# Mutating a minibinder against a metagenomic peptidase

The target is a peptidase from metagenomes, possibly a single domain of it.

Target sequence: MRGIAIKQLTECVPGGSEDYRAGYILKFNYDVDAVEQLKKLVPHTHREWHPDAHFWWVSEEYENVLTKMFGNFEALTKWQGKLL

Starting binder: SERRLFEKALRALEKVSTFEELRREFRKIAEDAGISAERFVFHFIMAIFAYASEEELRELEKYSSMGDDEVFEEVRRLFRKIVKRILAAQ

All structures and effects described here are computed predictions, not experimental measurements.

## Round 1

Problem: How do F26->H, V41->L, M46->F and S64->D affect the starting binder?

Solution: The score is about level, so the starting binder remains the parent. Binder D64 gains a salt bridge to target K78, but L41 loses target Q80, and F46 trades target L76 for T10 and E11. H26 still meets target L83. Gains and losses may cancel.

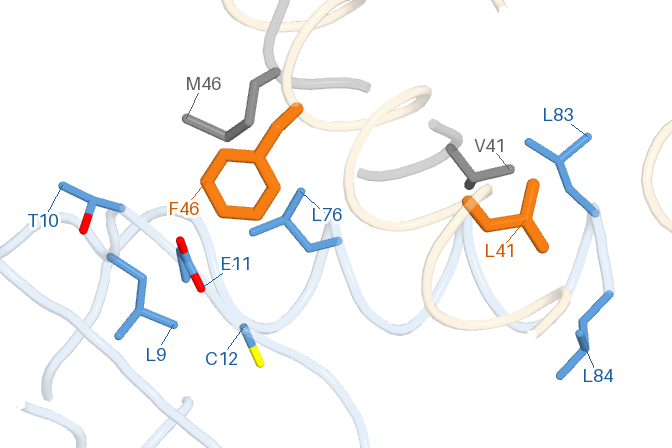
Binder M46->F and V41->L near target T10, E11, L76 and L83, with old side chains gray, new ones orange and target residues blue. In every panel, a dashed line is a polar contact in that particular model; some don't hold up in repeat predictions, and the text doesn't count them.

## Round 2

Problem: What follows from R23->I on binder helix 2 and M46->K on helix 3?

Solution: The pair is predicted to strengthen binding greatly and becomes the parent. Binder K46 exchanges methionine's contact with target L76 for a salt bridge to target E11. I23 keeps target L83 but gives up arginine's hydrogen bond to the K82 backbone, while binder R27 gains one to the target L84 backbone. The new charge pair is a plausible cause, though neither mutation is tested alone here.

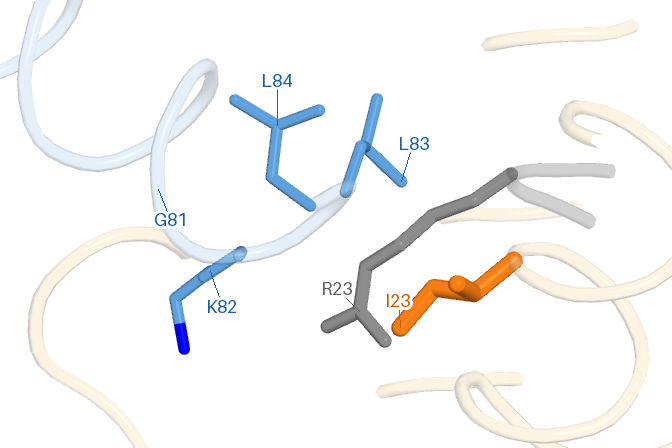
Binder R23->I beside target K82, L83 and L84.

## Round 3

Problem: What do L22->Y and F26->V do on binder helix 2?

Solution: Predicted binding is essentially unchanged, and the parent stays. Binder Y22 rests against target L83, which leucine only grazed, while the smaller V26 loses phenylalanine's faint contact with it. One position may compensate for the other.

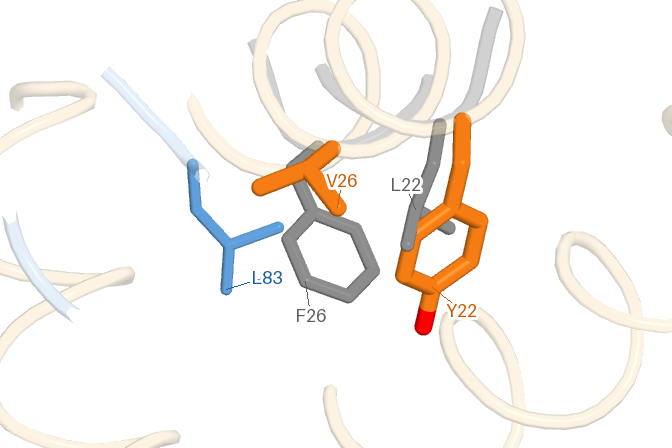
Binder L22->Y and F26->V around target L83.

## Round 4

Problem: How does the binder fare with F19->L, F26->L, F42->L and L60->I?

Solution: It is inferior by the score and is dropped. Binder L19 only brushes target W79 and L83, where phenylalanine sat firmly, and L42 loses target P14. L26 meets target L83 more closely, and I60 preserves the backbone hydrogen bond to target W79. Smaller side chains at 19 and 42 may cover the surface less well, but no single mutation can be blamed.

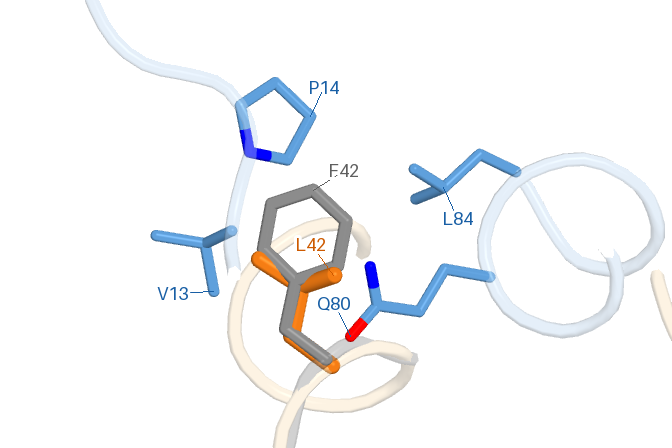
Binder F42->L near target V13, P14 and Q80.

## Round 5

Problem: What happens with I45->L and F49->Y on binder helix 3?

Solution: These mutations are predicted to weaken binding sharply, so the parent stands. Binder L45 keeps target W79, Q80 and L83, but Y49 loses target N72 and L76. The salt bridge from binder K46 to target E11 also disappears. Altered branching or the added hydroxyl may shift how the helix sits.

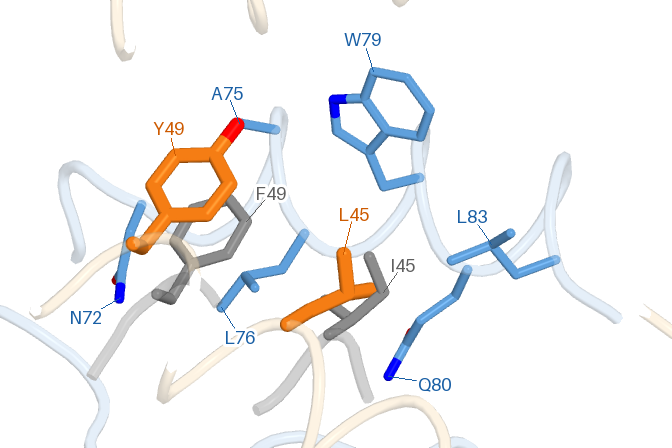
Binder I45->L and F49->Y among target N72, L76, W79 and L83.

## Round 6

Problem: What does F42->Y alone do on binder helix 3?

Solution: This variant is superior by the score and becomes the parent. Binder Y42 retains target V13, P14 and Q80 and also reaches L84. Its hydroxyl may suit this partly polar patch, although no new hydrogen bond appears.

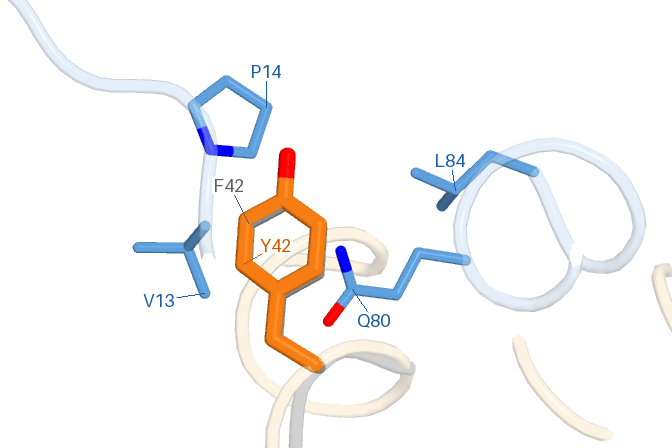
Binder F42->Y beside target V13, P14, Q80 and L84.

## Round 7

Problem: What comes of S64->K on binder helix 4 and M66->L in the following loop?

Solution: The score hardly moves, and neither mutation is kept. The long binder K64 adds target E74 and A75 to serine's contacts with K78 and W79, without forming a salt bridge. L66, like methionine, only skims target K82. A wider footprint need not improve a design.

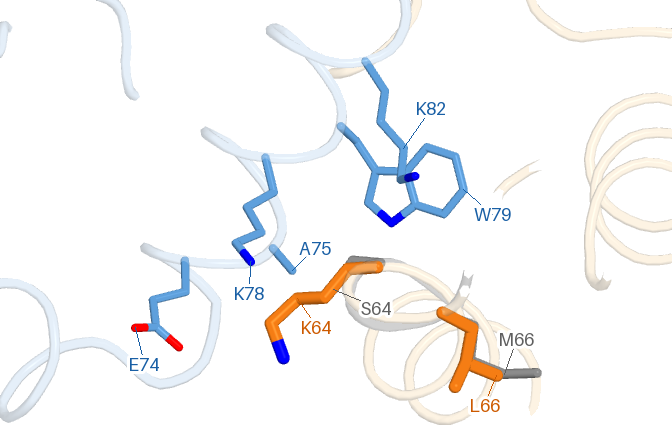
Binder S64->K and M66->L near target E74, K78, W79 and K82.

## Round 8

Problem: How do Y42->F, L60->D, E61->Y and F79->S change the binder's prospects?

Solution: The result is far inferior by the score and is discarded. The complex cannot be modelled reliably, so its contacts are unknown. In the parent, binder L60 and F79 both lie against target W79. Making them small and polar probably strips that tryptophan of hydrophobic cover, though the other mutations may contribute.

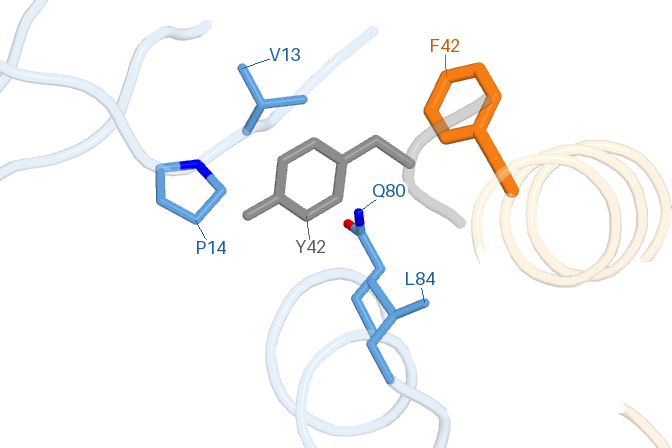
Binder Y42->F near target V13, P14 and Q80.

## Round 9

Problem: What is the effect of E59->L, E61->D and S64->K on binder helix 4, with F79->W on helix 5?

Solution: Together they are predicted to strengthen binding, and all four enter the parent. The binder's new W79 keeps contact with the target's W79 and extends to target L83. K64 spreads as in round 7, D61 grazes target A75, and L59 makes no lasting contact. The larger ring at binder 79 is a reasonable explanation, but its effect is not isolated.

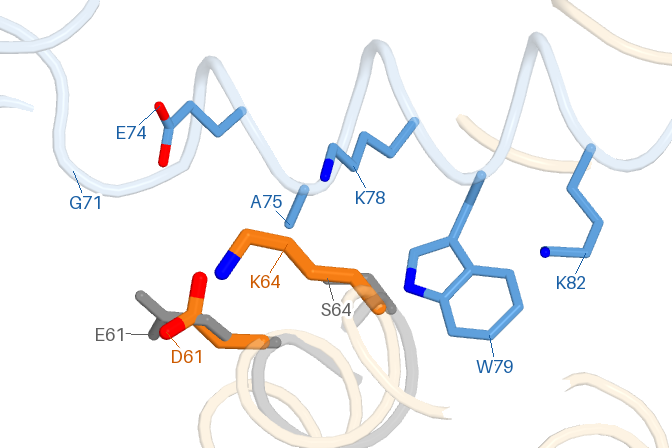
Binder S64->K and E61->D near target E74, A75, K78 and W79.

## Round 10

Problem: How does the binder respond to F49->R, D61->Y, D68->N and W79->M?

Solution: Predicted binding weakens greatly, and the parent is retained. No trustworthy arrangement of the two chains emerges. The mutations remove two binder rings that touch target W79, plus the charge that pairs binder D68 with target K82. Any of these losses could matter.

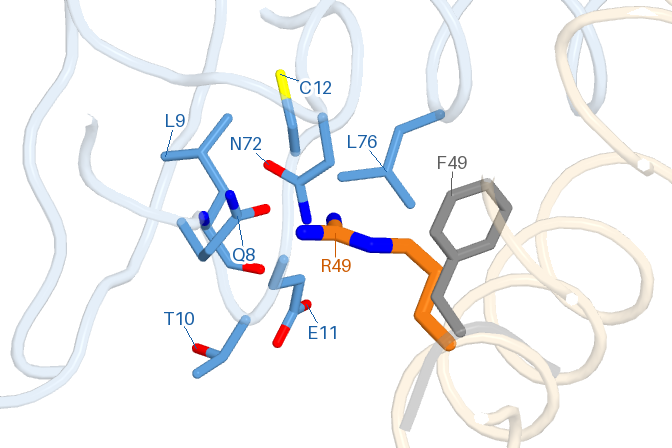
Binder F49->R, laid onto the parent's pose, near target E11, N72 and L76.

## Round 11

Problem: What do Y42->F and D68->Y on binder helices 3 and 5 bring?

Solution: The pair is inferior by the score and is set aside. Binder Y68 still touches target K82 but cannot form aspartate's salt bridge. F42 reaches target P14 and L84, which Y42 misses in this parent, so lost reach there is not the explanation. The missing charge, the missing hydroxyl at 42, or both may be responsible.

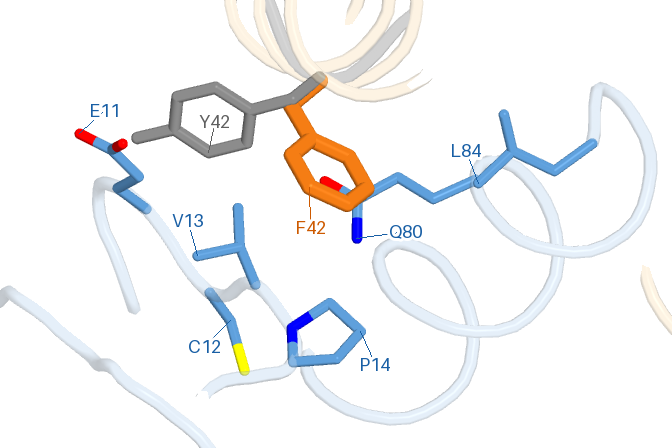
Binder Y42->F beside target V13, P14, Q80 and L84.

## Round 12

Problem: What results from A37->K and K46->L on binder helix 3?

Solution: A large weakening of binding is predicted, so the parent holds. Binder K37 gains a hydrogen bond to the target L84 backbone. L46 still touches target E11, but the salt bridge is gone, which likely outweighs that gain.

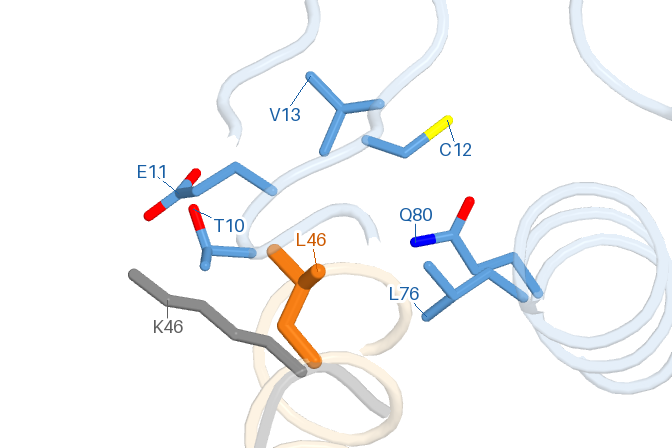
Binder K46->L beside target T10, E11 and V13.

## Round 13

Problem: What does F49->Q alone do on binder helix 3?

Solution: It is far inferior by the score and is not kept. The parent's F49 spans target N72, A75, L76 and W79, whereas the variant yields no dependable model of the complex. Flexible, polar glutamine probably cannot replace a flat, nonpolar ring on this largely hydrophobic surface.

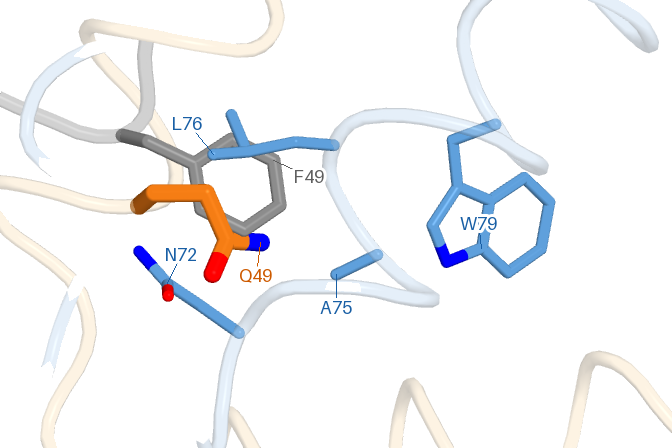
Binder F49->Q among target N72, A75, L76 and W79.

## Round 14

Problem: How does K46->F alone affect the binder?

Solution: It is predicted to weaken binding severely, and lysine stays. Binder F46 touches more of the target (T10, E11, C12 and L76) but offers E11 no opposite charge. Together with rounds 2 and 12, this suggests that the salt bridge matters more here than hydrophobic bulk.

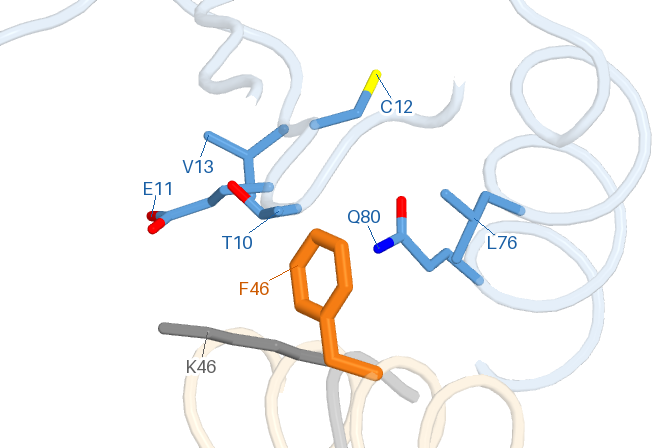
Binder K46->F near target T10, E11, C12 and L76.

## Round 15

Problem: What is the outcome of F19->M on binder helix 2?

Solution: The score shows no real difference, and the parent continues. Binder M19 only lightly touches target W79 and K82, where phenylalanine made firmer contact. That ring therefore seems dispensable, at least when methionine replaces it.

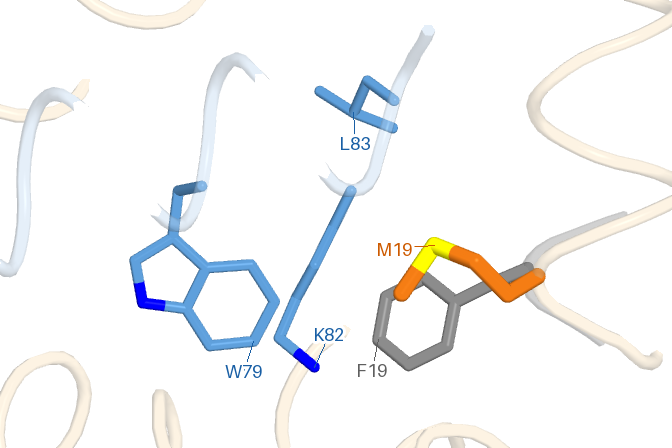
Binder F19->M near target W79, K82 and L83.

## Round 16

Problem: What follows from I45->N and K64->E on binder helices 3 and 4?

Solution: By the score, the variant is far inferior and is dropped. Its placement on the target is too uncertain to read contacts. Asparagine puts a polar group where binder I45 met target W79, Q80 and L83, and E64 may repel target E74. Either could be costly.

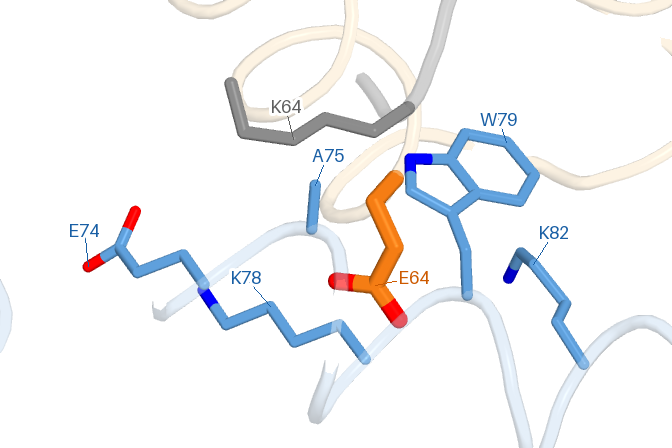
Binder K64->E near target E74, K78 and W79.

## Round 17

Problem: What does Y42->L alone do on binder helix 3?

Solution: Binding is predicted to weaken greatly, so tyrosine stays. Binder L42 touches the same target residues, V13 and Q80, leaving the drop unexplained by contacts. Tyrosine's broad ring and polar tip may simply fit better.

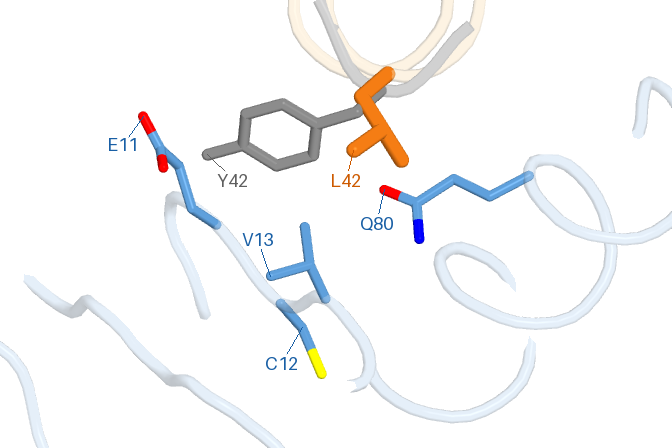
Binder Y42->L beside target V13 and Q80.

## What the target wants

The best design comes from round 9 and carries R23->I, F42->Y, M46->K, E59->L, E61->D, S64->K and F79->W. It is far superior to the start by the score, and its interface is modelled with confidence.

Final binder: SERRLFEKALRALEKVSTFEELIREFRKIAEDAGISAERFVYHFIKAIFAYASEEELRLLDKYKSMGDDEVFEEVRRLWRKIVKRILAAQ

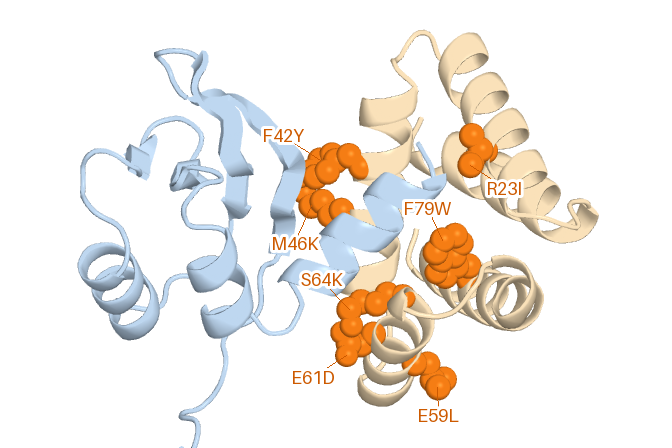
The final complex, with the target pale blue, the binder pale orange and side chains that differ from the start as orange spheres.

The predictions favor hydrophobic cover for target W79 and L83, supplied by binder I45, F49, L60 and W79 and their neighbors. Phenylalanine at 49 has the most direct support, since the others are varied only in combination. The predictions also favor lysine at binder 46, opposite target E11, and tyrosine at 42, against target V13 and Q80. An acidic residue at binder 68, facing target K82, is more tentatively preferred. Binder positions 19, 22, 26 and 64 appear more tolerant.

The changes to avoid, by these predictions, are hydrophobic residues at binder 46, leucine at 42, and polar or charged replacements around target W79. Extra contacts alone do not appear to make up for a lost charge pair.